Engineer: This site on a PemK/MazF family toxin from an Actinomycetes bacterium sets oily leucines and a proline beside positively charged lysine and arginines. How does a 74-residue helical minibinder suit both kinds of chemistry?

The target is: MTMERGELFLAPFTYADLEGVKRRPVCAVSLSEFNRGPDVIVAMVTSSRARLQGPGLGDVLLSDWRSEGLLTASVVRTGRLQTMESRLLSARLGVLSERDAAVGGDALRGVLDLG

The starting binder is: MTREEGKEKIRRYIEEGRLKEAALVMSEMGAMNKLIKAAAQESEDPSASPERRREARRKLRALLEQALELEDDQ

Structure prediction before any mutation:
Amino acid sequence: MTMERGELFLAPFTYADLEGVKRRPVCAVSLSEFNRGPDVIVAMVTSSRARLQGPGLGDVLLSDWRSEGLLTASVVRTGRLQTMESRLLSARLGVLSERDAAVGGDALRGVLDLG
Amino acid sequence: MTREEGKEKIRRYIEEGRLKEAALVMSEMGAMNKLIKAAAQESEDPSASPERRREARRKLRALLEQALELEDDQ
Repeated sequence: MTMERGELFLAPFTYADLEGVKRRPVCAVSLSEFNRGPDVIVAMVTSSRARLQGPGLGDVLLSDWRSEGLLTASVVRTGRLQTMESRLLSARLGVLSERDAAVGGDALRGVLDLG
Repeated sequence: MTREEGKEKIRRYIEEGRLKEAALVMSEMGAMNKLIKAAAQESEDPSASPERRREARRKLRALLEQALELEDDQ
């Protein structure tokens, strides 16, 4: 099944200290036709207290995280993008609600200065 | 059981594909989440189609992995 923008997954992530690979939630932000290829572009999703208490430019505090497949309050960081091989993603955790997806789209457009 | 012993058991069960056992350990630790419980139940629901049960198992694995790797900082 082709990944769609707004879908949430776990993705492998290597920290700077290289103590191993951690799997973190990510949100697909790329077009479905792009996702039919080997890659997907994702935005980082974090439950960090710092981001929850002080979201920065491009950070989206998810209103509906409980229905979106996340286990705790979370932020989509549209300024933290990464291209990843699609095969590295888990099964889908869930999908952003319509309102969270709309806010996320606006935030991403703003971060990328796309008018 | 200790938090670390429980997490290690859960990690091992996930690696072995024994997701129901992983969810049971999570319950024994008092750490059960409603999403994990629902996915575990659906994965074994005899009234659900085989396809639906397989999808529920895949979702259960992802949820268990999320639970093990929750992060407070980014």

Analyst: It starts mainly with its fourth helix, which lies against target L10, P25 and L93, the loop from G69 to T72, and R23. Binder N33 and L35 also reach that loop. All structures and effects here are computed, and none is confirmed by experiment.

Engineer: What does L63F do, in the fourth helix?

Analyst: Computed binding goes up, and this candidate becomes the reference. Leucine meets target L93, while phenylalanine also reaches target G69, so the larger ring probably covers more surface. Binder E69 gains a salt bridge to target K22 as well.

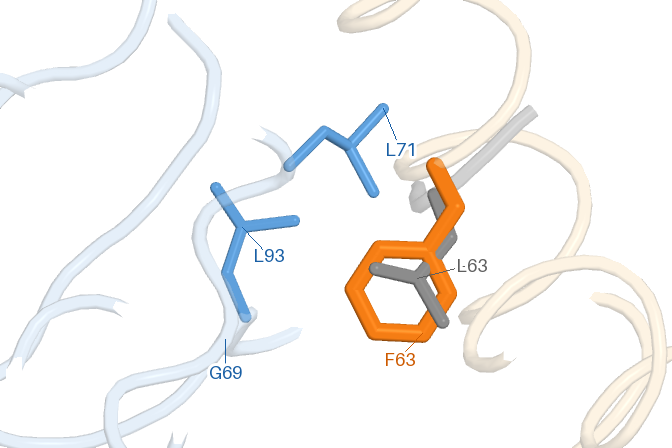
L63F with target G69, L71 and L93, showing the old side chain in gray, the new one in orange and target residues in blue. These views use one predicted model apiece and draw its polar contacts as dashes; the discussion ignores those that don't recur across predictions.

Engineer: And Q66Y, a turn further along?

Analyst: It is expected to be a stronger binder, and the change is kept. Glutamine sits among target L10, P25, L70 and L71, hydrogen bonding to the backbone of G69 and L71. Tyrosine keeps those nonpolar neighbors and the L71 bond, and adds L93. An aromatic ring seems to suit this oily patch enough to outweigh losing the G69 bond and both contacts just gained.

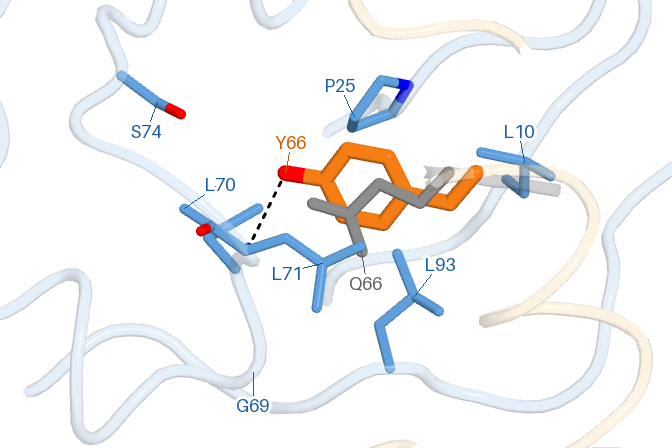
Q66Y among target L10, P25, L70, L71 and L93.

Engineer: What about the binder's L70I?

Analyst: The modelled interaction gets much weaker, so leucine stays. Isoleucine keeps target T72 and adds L71, but the binder shifts: its L35 leaves target G69 and L71 for L93, and Y66 loses target L70. That rearrangement may matter more than the local fit.

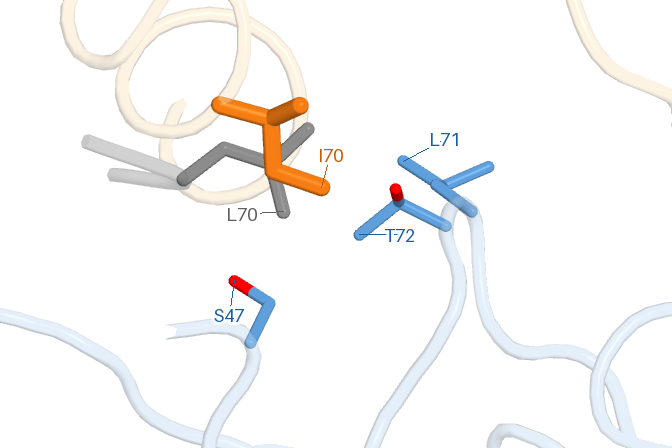
Binder L70I near target S47, L71 and T72.

Engineer: How does M32G+E69A fare?

Analyst: The predicted effect is positive, and both changes join the reference. Binder position 32, in a loop, has no lasting target contact either way. Binder E69 only grazes target K22 and R23, and alanine grazes just R23. The contacts don't explain the gain, and neither change can be credited alone.

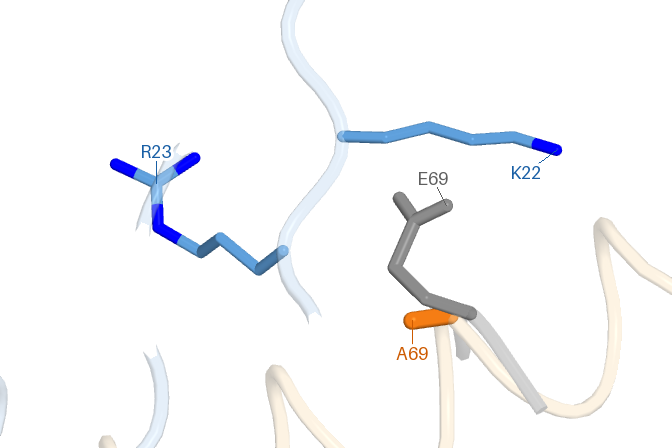
Binder E69A beside target K22 and R23.

Engineer: What of V25I, in the binder's second helix?

Analyst: Computed binding is essentially unchanged, and valine stays. Neither residue makes steady contact with the target, so the extra carbon presumably has nothing to offer the interface.

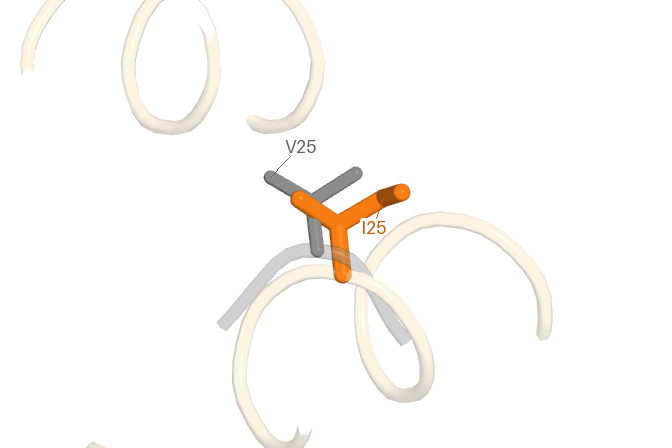
Binder V25I, with no target residue close enough to draw.

Engineer: Back in the fourth helix, E65K?

Analyst: That is predicted to be very harmful and is dropped. Glutamate forms a salt bridge with target R23. Lysine touches target V21 and R23 but brings positive charge next to the arginine, likely turning attraction into repulsion. A new bridge from binder D72 to target K22 doesn't compensate.

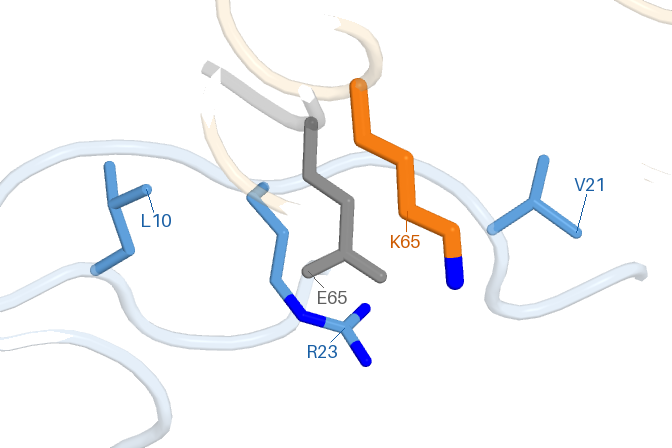
E65K with target L10, V21 and R23.

Engineer: And the binder's L70D?

Analyst: Computed binding falls sharply, so the reference stands. Leucine now rests against target L71 and T72, whereas the aspartate candidate has no reliable placement from which to read contacts. A short, charged side chain is plausibly a poor substitute for that nonpolar cover.

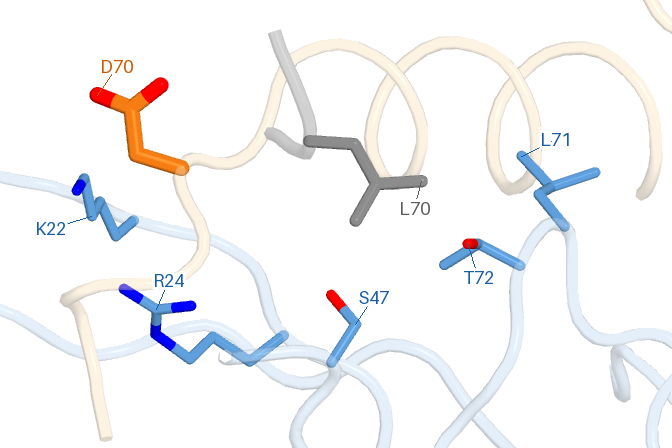
Binder L70D, laid onto the reference pose, near target S47, L71 and T72.

Engineer: What happens with A69Q?

Analyst: The predicted effect is neutral, and alanine is retained. Where alanine brushes target R23, glutamine leans on K22, while binder E65 loses its close fit against R23. It looks like an even trade.

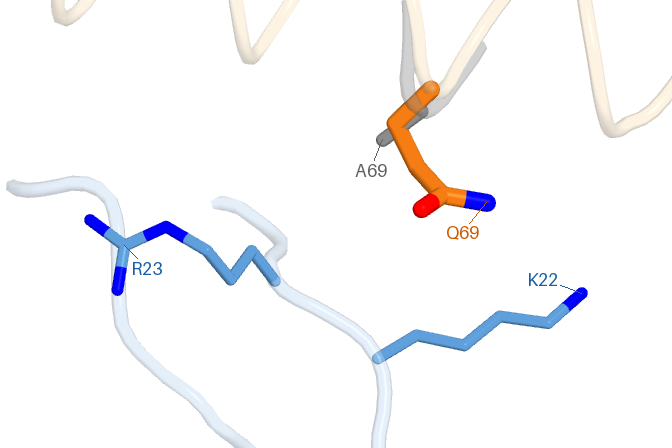
Binder A69Q beside target K22 and R23.

Engineer: And A69W?

Analyst: It is predicted to be harmless, but no gain, so alanine stays. Tryptophan reaches much further, lying against target R24 and P25 and hydrogen bonding to Y15. Binder D72 gains a bridge to target K22, but D73 loses one to R24, and E65 fits less closely against R23. New contacts may merely offset those given up.

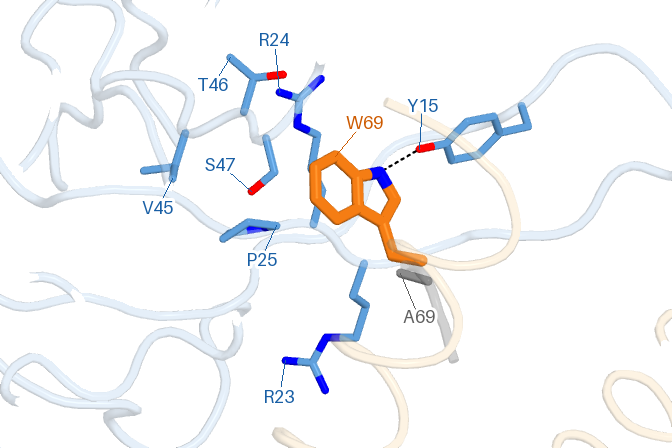
Binder A69W with target Y15, R23, R24 and P25.

Engineer: What does Y66E do?

Analyst: It is expected to be a far weaker binder and is not kept. Glutamate retains target L70, L71 and the backbone hydrogen bond, but gives up L10, P25 and L93. The bond alone is evidently not enough, and a charge among leucines is probably costly.

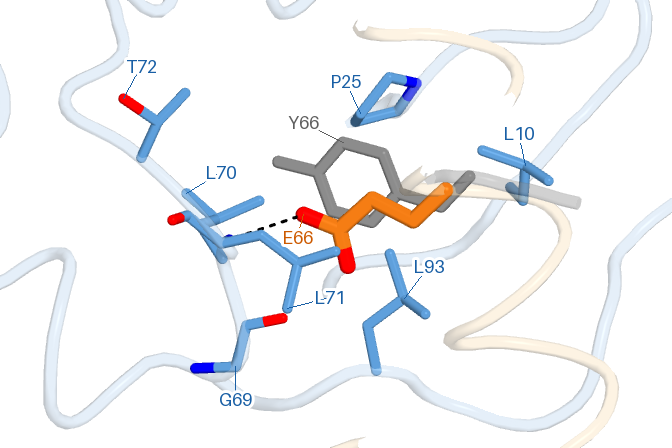
Y66E among target L10, P25, L70, L71 and L93.

Engineer: How about N33L+F63W?

Analyst: The modelled interaction gets weaker, and neither change is adopted. Binder loop position 33 touches target L71 with either residue. Tryptophan keeps target L93, adds L71 and hydrogen bonds to the G69 backbone, where phenylalanine simply rests against G69. Binder L35 loses L71, though. The bigger ring may displace it, but the two changes can't be separated.

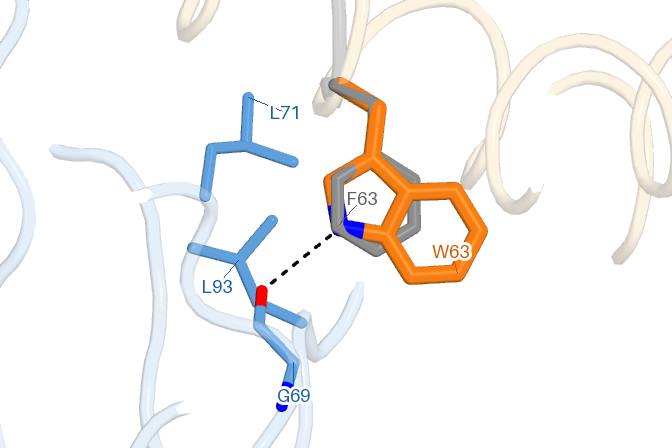
F63W with target G69, L71 and L93.

Engineer: And L35Q+K37R, in the third helix?

Analyst: Computed binding holds about level, so the reference is unchanged. Glutamine only skims target G69 and L71, which leucine covers, and position 37 has no steady contact either way. Binder F63 picks up target L71, perhaps filling in.

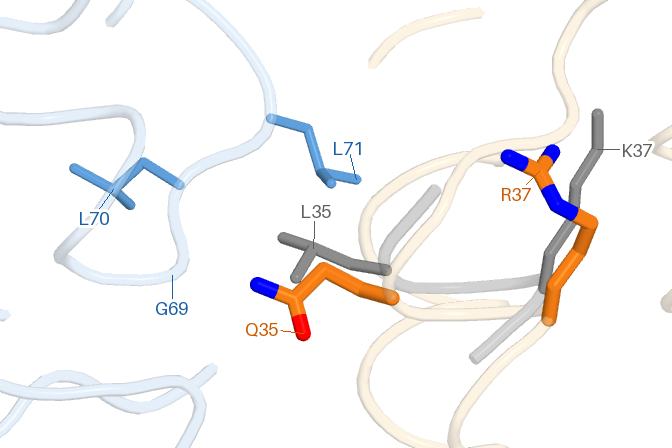
L35Q+K37R with target G69, L70 and L71.

Engineer: What about A62L, in the fourth helix?

Analyst: The predicted effect is strongly negative, so alanine stays. It lightly touches target L10, S90, A91 and L93. Leucine presses on L10, A91 and L93, and binder E65 loses its close fit against target R23. Although other contacts appear at target L71, I infer that there is too little room here for leucine.

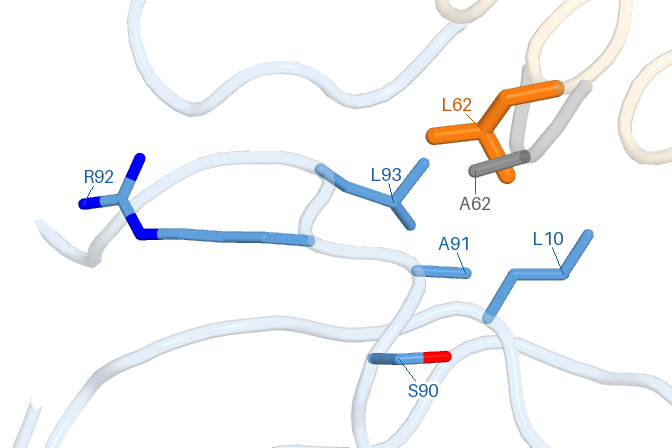
A62L against target L10, S90, A91 and L93.

Engineer: And K59S+A62I?

Analyst: Computed binding goes down, and the pair is set aside. Serine gives up lysine's slight contact with target A91 and R92. Isoleucine meets only A91, and E65 again loosens against target R23, while binder R58 gains a hydrogen bond to the target S90 backbone. Crowding at 62 would fit, though K59S may contribute.

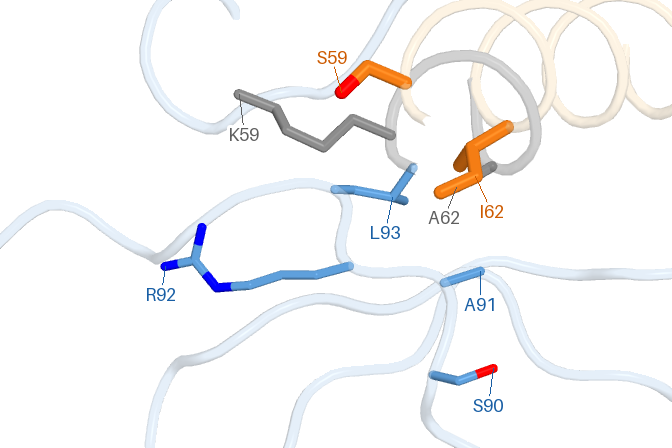
K59S+A62I near target S90, A91, R92 and L93.

Engineer: What comes of F63M+A67G?

Analyst: The pair is predicted to be very harmful, and the reference stands. Methionine trades target G69 and L93 for L71, and binder Y66 loses L93 too. Position 67 just grazes target L71 either way, but glycine tends to destabilize helices. Uncovering L93 and loosening the helix are both plausible causes.

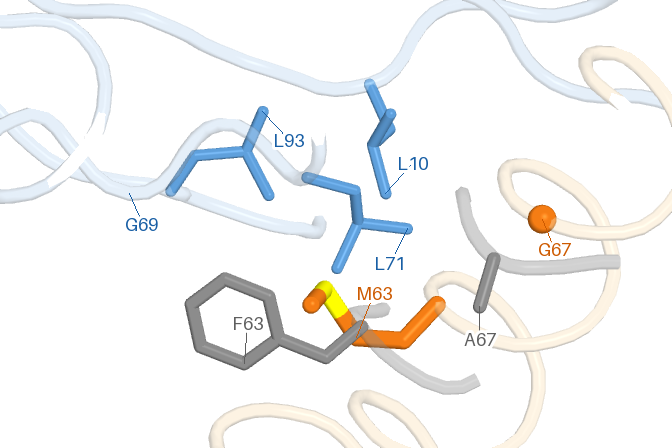
F63M+A67G with target L10, G69, L71 and L93.

Engineer: And Y66A?

Analyst: It is expected to be a weaker binder, so tyrosine stays. Alanine touches only target P25 and L93, and the backbone hydrogen bond is gone. The binder shifts, with its M26 and I36 replacing its L35 and L70 against target L71. The predicted loss is milder than with glutamate, perhaps because alanine brings no charge into the patch.

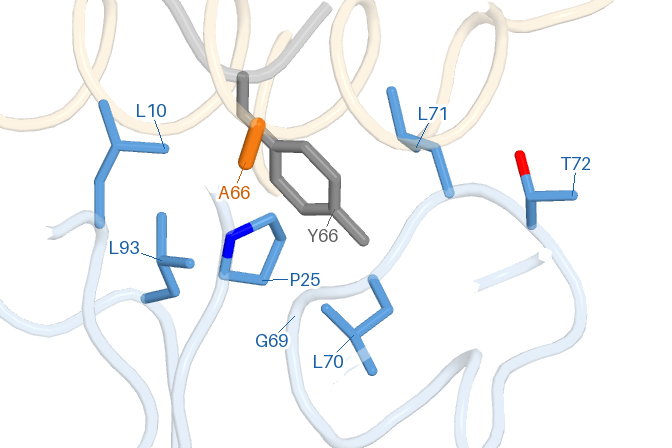
Y66A among target L10, P25, L70, L71 and L93.

Engineer: What about A62L+L70H?

Analyst: The modelled interaction gets far weaker, and both are dropped. No dependable pose emerges, so the new contacts are unknown. Histidine is more polar than the leucine covering target L71 and T72, but A62L alone is already predicted to be very harmful, so histidine's share is unclear.

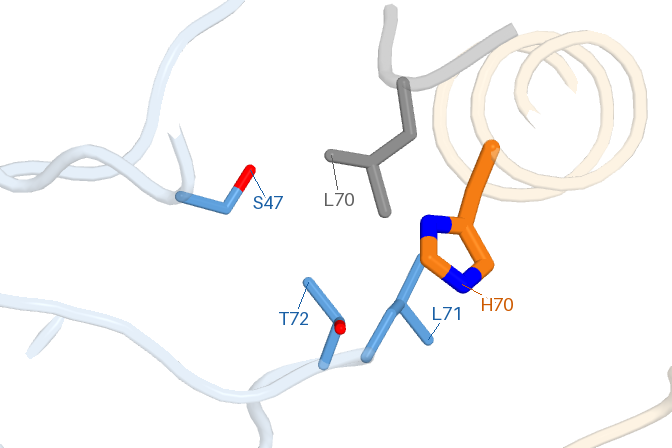
Binder L70H near target S47, L71 and T72.

Engineer: And L35A+E65S?

Analyst: Computed binding drops steeply, leaving the reference as it is. Alanine loses leucine's contact with target G69 and L71. Serine still touches target R23 and hydrogen bonds to the V21 backbone, but cannot form the salt bridge, and the binder shifts. With E65K, this suggests the negative charge matters, although L35A may share the blame.

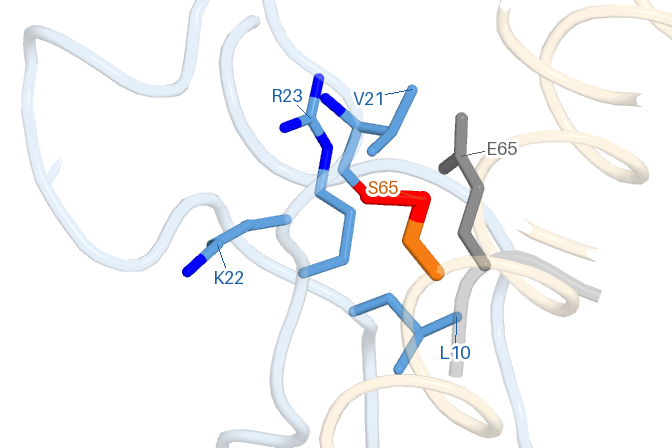
E65S with target V21, K22 and R23.

Engineer: How does K59R+L70I come out?

Analyst: The predicted effect is negligible, and the reference is kept. Arginine skims target A91 and R92 as lysine does, and isoleucine meets target L71 and T72 as leucine does. This contrasts with L70I alone, but that candidate lacks both K59R and M32G+E69A. Isoleucine's effect seems to depend on context, and the contacts don't reveal which difference matters.

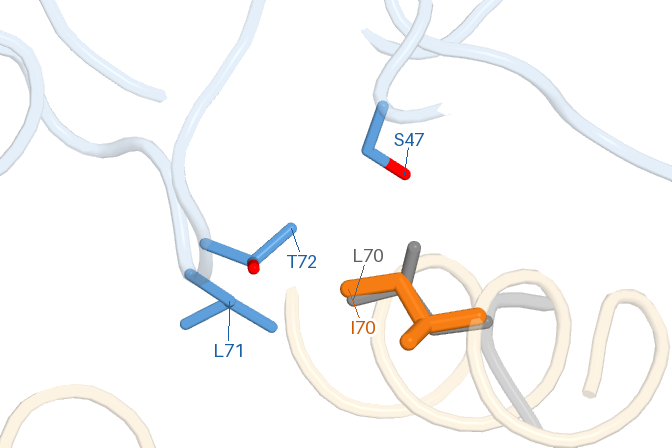
Binder L70I next to target S47, L71 and T72.

Engineer: Which design is best overall?

Analyst: The one carrying M32G+L63F+Q66Y+E69A. It is expected to be a far stronger binder than the start, and its interface is predicted with confidence.

Its sequence is: MTREEGKEKIRRYIEEGRLKEAALVMSEMGAGNKLIKAAAQESEDPSASPERRREARRKLRAFLEYALALEDDQ

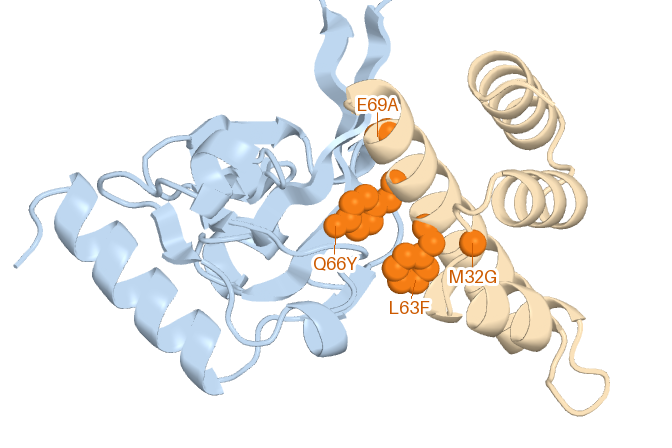
The final complex, with the target pale blue, the binder pale orange and the side chains that differ from the start as orange spheres.

Engineer: So what does this target want from a binder?

Analyst: The predictions favor an aromatic center. Binder Y66 covers target L10, P25, L70, L71 and L93 and hydrogen bonds to the L71 backbone, while F63 spans target G69 and L93. Around them, they favor leucine at binder 70 against target L71 and T72, a small residue at 62, and glutamate at 65 facing target R23. Binder D73 pairs with target K22 and R24, though no candidate changes it. Binder N33 and L35 add contact with the target loop, and position 69 accepts small or large neutral side chains.

The predictions argue against negative charge at binder 66 or 70, stripping the ring from 66, positive charge at 65, and bulk at 62, even when that bulk adds contacts.